# Side-chain replacements in a minibinder against a bacterial aromatic oxygenase small subunit

The target was the small subunit of a bacterial aromatic oxygenase.

Target sequence: MELQYHVEQLLTRYVQCIDDDRLEAWPDLFVDDCSYRIIPRENADRGMSIGIMDCDSRGMLHDRVVSLRNANVYPEHFYRHLVSSVHIAGIDNGEISVQSNYAVLQTRNDGTTKLYSAGRYMDRIVAVGDALRFKEKLVILDTYRIDTLLARPL

Starting binder sequence: SEPLREALGIAKAGLQQHFDIERAFRDKIARLQKQGRLAEAQKGQDDFNTVLPNNQKFIRKYQRIIARVEAALQ

The predicted pose of the binder on its target:
């Protein structure tokens, strides 16, 4: 129960920093030697690591944020993450395996909202002092037709 | 196969987006320099220097993915 609460709080901080445009805080939710990958479900099922996004360190996550802030190659929009079915699948060697479902709604400047992405998070989470942080976030996309690969984090 | 062709399209788009990021940095820095906004141009250059190695790492990864997927589609 106590672990479930802290896992859910980490996921809450994750989606809020993205959705509230506090992207500079997003890399801080990860350890230095981390992985953030986005893979279409069909590629994951085939064992192919052909990912839409493949960051292998917190520095790379930071660079994504810097690039988004400076390159401005995308139309203005915001996300709303909905995360549910948070399941602690196990703990092994101090790493907490967590599965959850996600949906991301995207709202554009004309006020239209659409379902942008849906799928699953496959996370590995570790304790760092009193805080939980991501060691790995694997985003498995059910909606494999995404128009923008380098927009805000999923 | 259809999943591989979709992955190829995504990888090509990702490659182009990373080229566009480098272009956007260079264009922004050049514009700030022409406007005499030298402190802002320097900050832009520092940010570019920070992100460039990892941006190039993405470019190389996408190029390898494209080559592997194109070979698998033959």
């Amino acid at each position: 129960m106590e672990l479930q609460y802290h896992v859910e709080q980490l996921l809450t901080r994750y989606v809020q920093c993205i959705d509230d445009d506090r992207l500079e805080a997003w890399p801080d939710l990860f350890v230095d030697d981390c992985s953030y990958r986005i893979i279409p479900r069909e590629n994951a099922d085939r064992g192919m690591s052909i990912g839409i996004m493949d960051c292998d360190s917190r520095g790379m996550l930071h660079d994504r944020v810097v690039s988004l802030r400076n390159a401005n190659v995308y139309p203005e929009h915001f996300y709303r993450h909905l995360v549910s079915s948070v399941h602690i699948a196990g703990i092994d060697n101090g790493e907490i395996s967590v599965q959850s479902n996600y949906a991301v709604l995207q709202t554009r400047n004309d006020g239209t909202t659409k379902l942008y992405s849906a799928g699953r998070y496959m996370d590995r989470i570790v304790a760092v002092g009193d805080a939980l942080r991501f060691k790995e976030k694997l985003v498995i996309l059910d909606t494999y037709r995404i128009d923008t690969l380098l927009a805000r984090p999923l | 196969s259809e999943p591989l062709r979709e992955a190829l399209g995504i990888a090509k788009a990702g490659l182009q987006q990373h080229f566009d990021i480098e272009r956007a940095f260079r264009d922004k820095i050049a514009r700030l320099q022409k406007q005499g906004r030298l402190a802002e141009a320097q900050k832009g250059q520092d940010d570019f220097n920070t992100v460039l190695p990892n941006n190039q790492k993405f470019i190389r990864k996408y190029q390898r993915i494209i080559a592997r997927v194109e070979a698998a589609l033959q």

All structures and changes in binding were computational predictions, and none was confirmed by measurement.

## E6W and F58H

In the starting binder, E6 on the first helix lay against target Y144 and formed a salt bridge with R145, while F58 on the second helix touched target D54, C55 and M60. The predicted effect of E6W with F58H was neutral, and the starting design remained the current lead. W6 kept only target Y144 and H58 only target M60, suggesting that the lost contacts were dispensable or that the replacements offset each other.

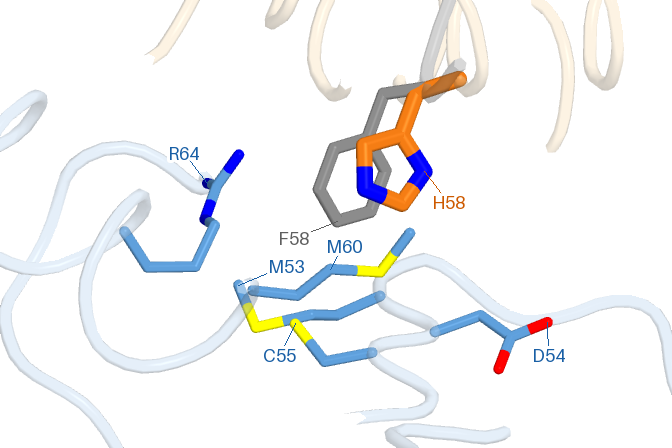
F58H near target D54, C55 and M60, with the old side chain gray, the new one orange and target residues blue. Dashes in these pictures mark polar contacts in a single prediction; only those that persist from model to model count as bonds in the text.

## F58Y

F58Y added a hydroxyl to the binder ring that met target D54, C55 and M60. This mutant was predicted to engage the target less strongly than the current lead. It could not be placed reliably, so poor accommodation of the longer side chain was only a possible explanation.

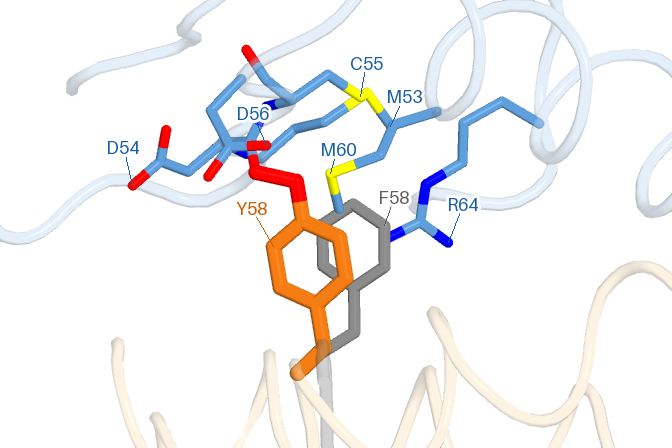
F58Y near target D54, C55, D56 and M60.

## P3I

P3I replaced a proline near the binder's amino terminus that rested against target R46. Modelled binding moved neither up nor down, and P3 was retained. I3 reached target M48 as well as R46, but binder H18 lost its hydrogen bond to target R64, perhaps cancelling the hydrophobic gain.

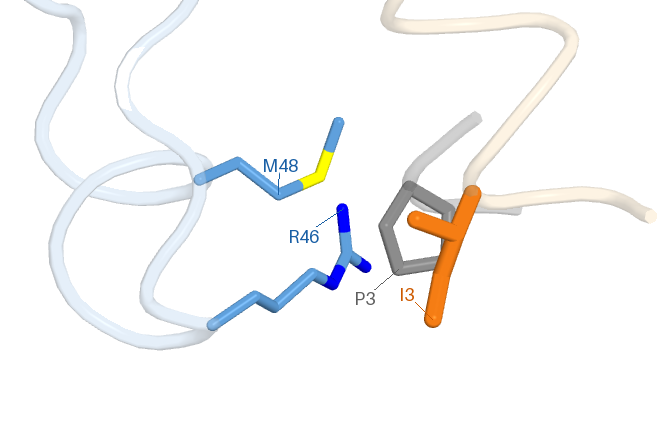
P3I near target R46 and M48, with the old binder overlaid on the new pose.

## K61L

K61L put leucine in place of a second-helix lysine that formed a salt bridge with target D54. The replacement was predicted to be unfavorable and was not kept. No dependable pose emerged, but leucine cannot pair with a carboxylate, so losing that pairing was a plausible cause.

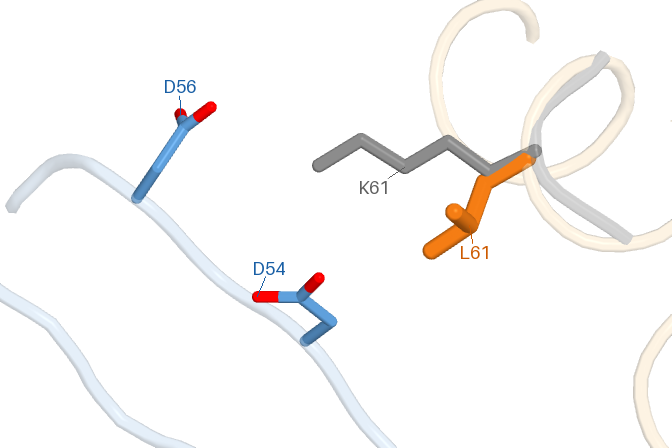
K61L near target D54 and D56, with the mutant overlaid on the earlier pose.

## E6Y and V51H

E6Y changed the binder's contact with target Y144 and R145, and V51H changed a second-helix valine lying against target D63 and V66. The computed consequence was preserved binding, and the current lead stood. Y6 touched both former partners without the salt bridge, while H51 kept its own and added a hydrogen bond to target D63. Nearby contacts rearranged, with binder F25 taking over from D47 against target V66, so gains and losses may have balanced.

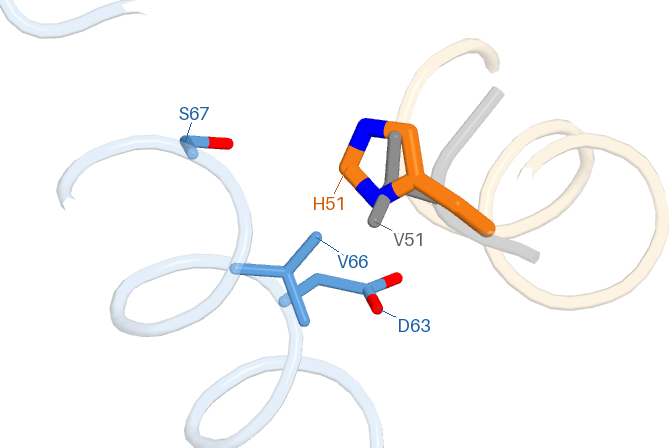
V51H near target D63, V66 and S67.

## T50Y

T50Y introduced a large aromatic side chain on the second helix, where threonine had only grazed target D63. The predicted effect was negative, and binder T50 stayed. The modelled complex was too uncertain for contacts to explain the result.

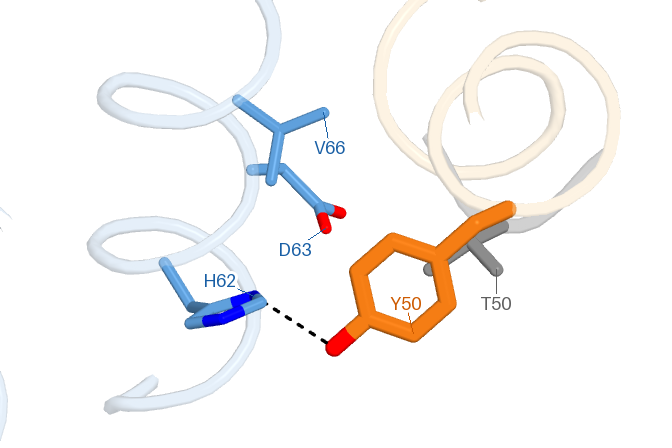
T50Y near target H62, D63 and V66.

## I10T

I10T exchanged a first-helix isoleucine, which lay against target I52, for a smaller, polar residue. The mutant was predicted to engage the target more strongly and became the current lead. T10 settled against target P40, I50 and G51 and hydrogen-bonded to N43. Threonine probably suited this spot because it offered both a methyl group for the nonpolar surface and a hydroxyl for the asparagine. That fit apparently outweighed losses elsewhere, including the bond from binder H18 to target R64.

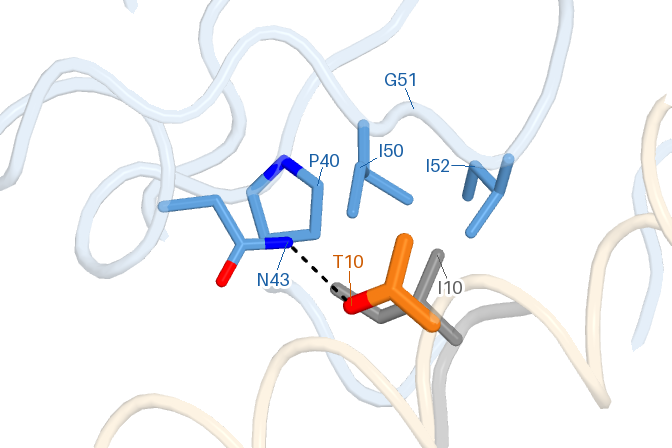
I10T near target P40, N43, I50, G51 and I52, with the old binder overlaid on the new pose.

## E2W and K61R

E2W replaced a binder glutamate that scarcely reached target R46, and K61R altered the salt-bridge partner of target D54. Modelled binding moved sharply downward from the current lead, and both were dropped. W2 lay against target Y144, while R61 bonded to the backbone of target D54 and paired its charge with D56 instead. Binder T10 also lost its hydrogen bond to target N43. Either disturbance could have contributed, and neither replacement could be blamed alone.

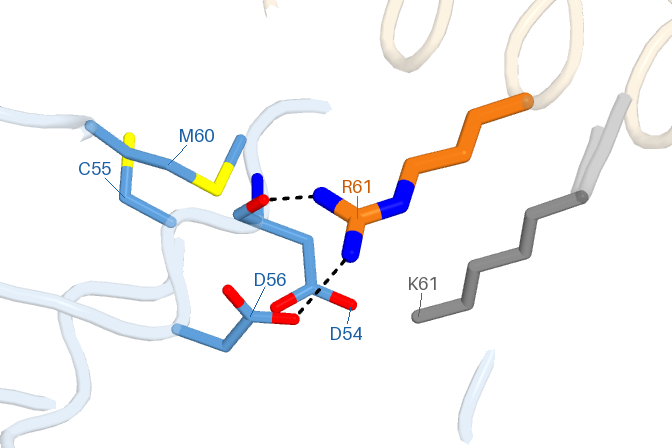
K61R near target D54, C55, D56 and M60.

## K28M

K28M removed the amine through which this first-helix residue hydrogen-bonded to target N70. The replacement was predicted to be neutral and was not adopted. M28 rested against the same asparagine, suggesting that simple packing served about as well as the bond.

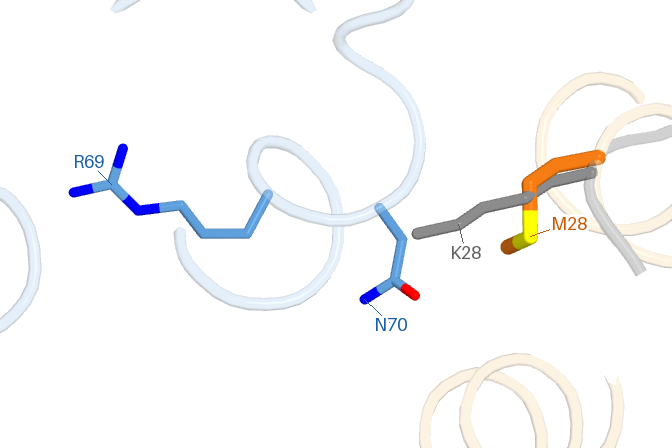
K28M near target R69 and N70.

## G14L

G14L added bulk on the first helix, where glycine made only marginal contact with target I52. The predicted consequence was weakened binding, so G14 remained. L14 touched target I52 and L150, but the binder shifted, and its T10 lost target P40, N43 and I50. Leucine probably acted as a wedge, costing more than the contacts gained elsewhere could repay.

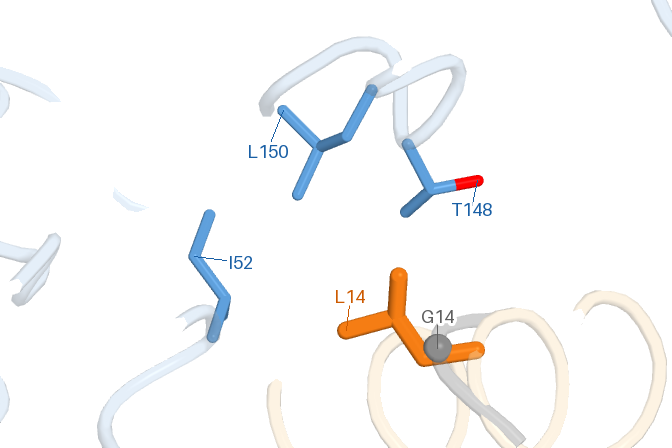
G14L near target I52, T148 and L150, with the old binder overlaid on the new pose.

## G44Y and Y62R

On the second helix, G44Y enlarged a glycine that skimmed target N70, and Y62R replaced a tyrosine hydrogen-bonded to the backbone of target G51. Their predicted effect was strongly negative, leaving the current lead unchanged. Without a trustworthy pose, crowding at binder position 44 could not be distinguished from loss of the backbone bond as a possible cause.

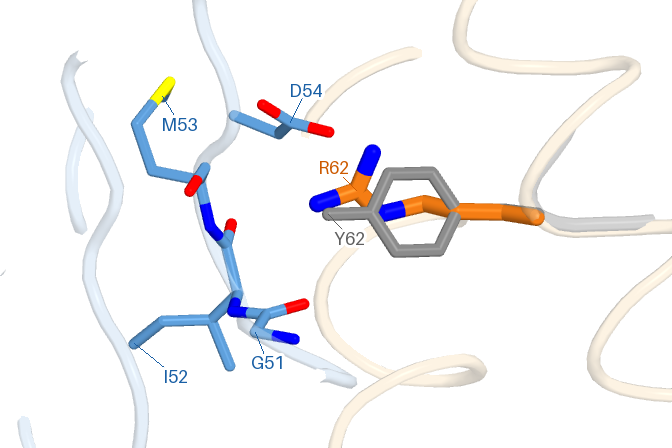
Y62R near target G51, I52, M53 and D54, with the mutant overlaid on the earlier pose.

## E6F

E6F replaced a binder glutamate that, in the current lead, sat close to the similarly charged target E42. The mutant was predicted to engage the target far more strongly and became the current lead. F6 packed against target P40, E42, N43 and Y144, and binder I21 regained target S67. The ring probably both relieved repulsion and covered this surface. Tryptophan and tyrosine had brought no such gain, but each had been paired with another replacement in a binder lacking T10.

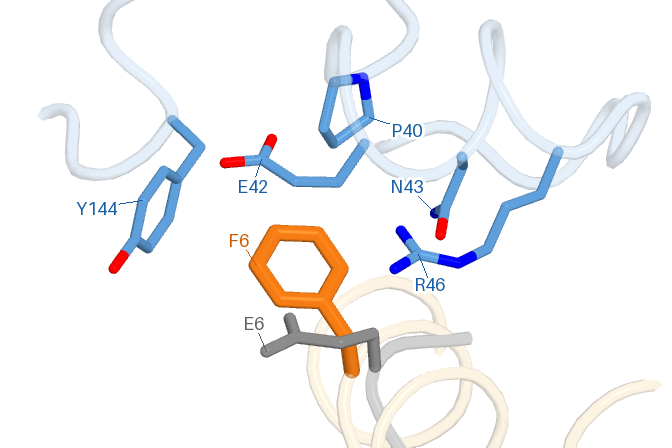
E6F near target P40, E42, N43 and Y144.

## F6I

F6I exchanged the binder ring covering target P40, E42, N43 and Y144 for a branched aliphatic group. Modelled binding moved downward, and F6 was kept. I6 only brushed target E42, N43 and Y144, and binder I21 lost target S67 and L150. Hydrophobicity alone therefore seemed unable to match the reach and flat face of phenylalanine.

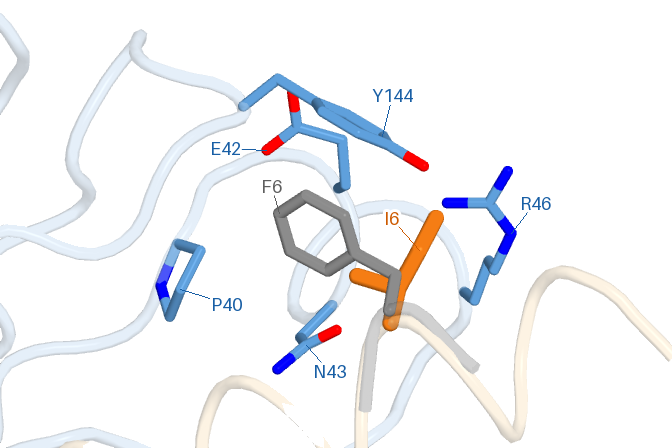
F6I near target P40, E42, N43 and Y144.

## G44A and F58Q

G44A added a methyl group at the fringe of target N70, and F58Q replaced the binder ring then touching target D54, D56 and M60. The pair was predicted to be favorable, and this mutant became the current lead. A44 remained peripheral, Q58 kept target M60 and hydrogen-bonded to the D54 backbone, and binder K57 also reached target M60. Alanine may have stabilized the helix, and glutamine may have suited the exposed strand backbone, but their contributions were not separated.

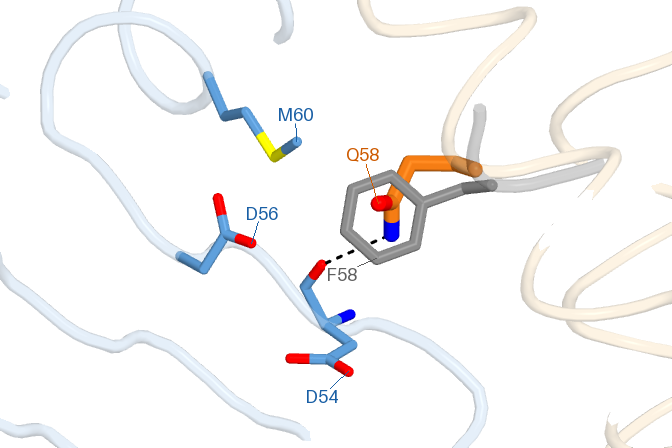
F58Q near target D54, D56 and M60.

## Q17M

Q17M removed a first-helix amide that hydrogen-bonded to the backbone of target I52. The computed consequence was preserved binding, and Q17 stayed. M17 lay against target M53, L149 and L150, while binder K57 lost target M60. Hydrophobic packing apparently compensated for the missing bond.

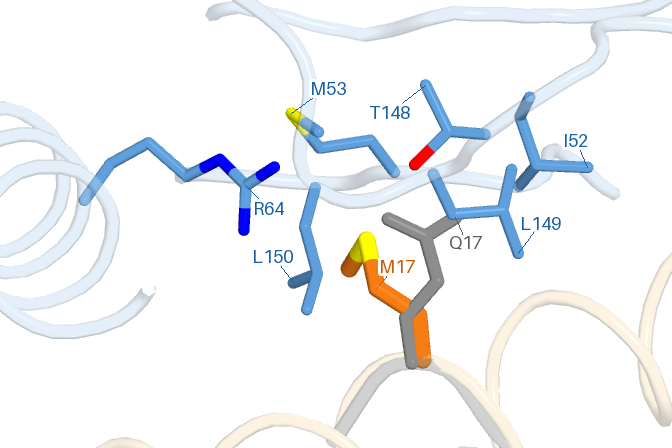
Q17M near target I52, M53, L149 and L150.

## D47P

D47P placed proline in the second helix, where aspartate touched target V66 and hydrogen-bonded to N70. The predicted effect was neutral, and the current lead was retained. P47 rested against target N70, and binder K28 moved its hydrogen bond to that residue's backbone. Such adjustments may have absorbed the change, although proline usually strains a helix.

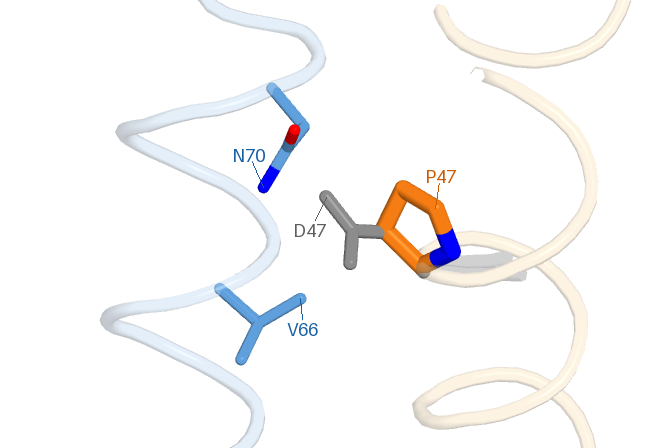
D47P near target V66 and N70.

## R37K and Q58E

R37K altered a binder loop residue with no consistent target contact, and Q58E put a charge on the side chain that met target M60 and the D54 backbone. The mutant was predicted to engage the target about as strongly as the current lead and was not carried forward. K37 likewise found no steady partner, E58 kept only target M60, and binder K57 lost target D56 and M60. The contacts did not explain why these losses were tolerated.

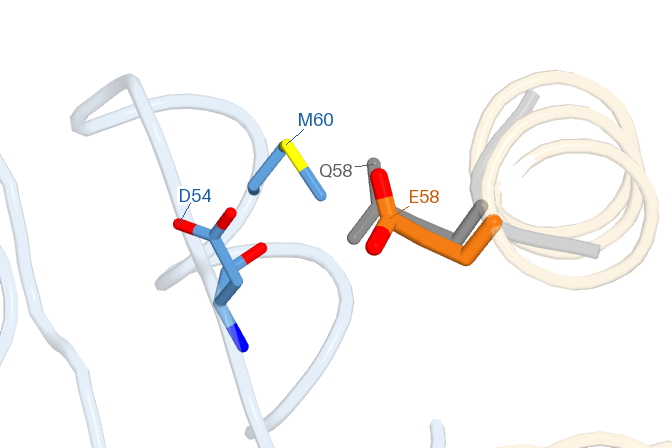
Q58E near target D54 and M60.

## T50V and Q58T

T50V removed a binder hydroxyl at the edge of target D63, and Q58T shortened the side chain reaching target M60 and the D54 backbone. Modelled binding moved neither up nor down, so the current lead stood. V50 only grazed target D63, as T58 did target M60. Binder Q17 lost its backbone bond, while binder Y62 gained packing against target G51. The result again suggested that the Q58 hydrogen bond was not essential.

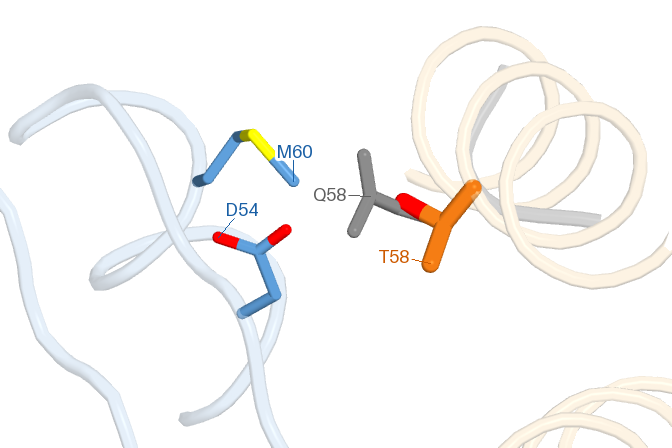
Q58T near target D54 and M60.

## The design carrying E6F, I10T, G44A and F58Q

The best design overall combined these four replacements and was predicted, with a confidently modelled interface, to bind far better than the start.

Final binder sequence: SEPLRFALGTAKAGLQQHFDIERAFRDKIARLQKQGRLAEAQKAQDDFNTVLPNNQKQIRKYQRIIARVEAALQ

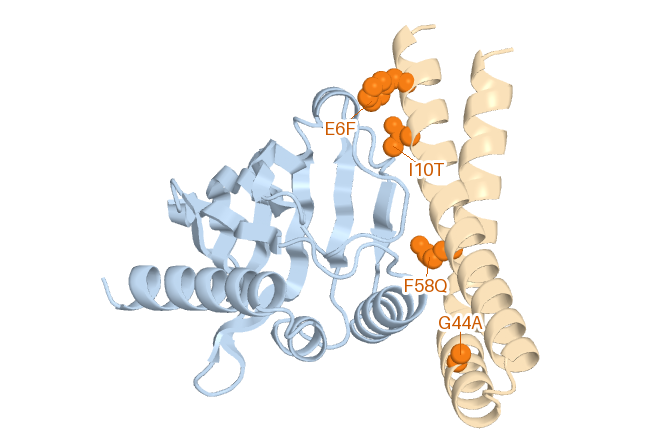
The final complex, with the target pale blue, the binder pale orange and the side chains from E6F, I10T, G44A and F58Q as orange spheres.

On the binder's first helix, the predictions favored phenylalanine at position 6, against target P40, E42 and Y144, and threonine at 10, bonded to target N43. Glycine at 14 appeared to allow a close approach, while 17 and 28 accepted either hydrogen bonding or methionine packing. Binder I21, A24 and F25 supplied nonpolar contact along target S67, N70 and A71.

On the second helix, they favored lysine at 61 opposite target D54, and alanine at 44 together with a modest polar residue at 58. Binder V51 and N54 met target D63, and binder Y62 bonded to the target backbone. The predictions disfavored isoleucine at binder position 6, leucine at 14 or 61 and tyrosine at 50 or 58, and weighed most heavily against E2W with K61R and G44Y with Y62R.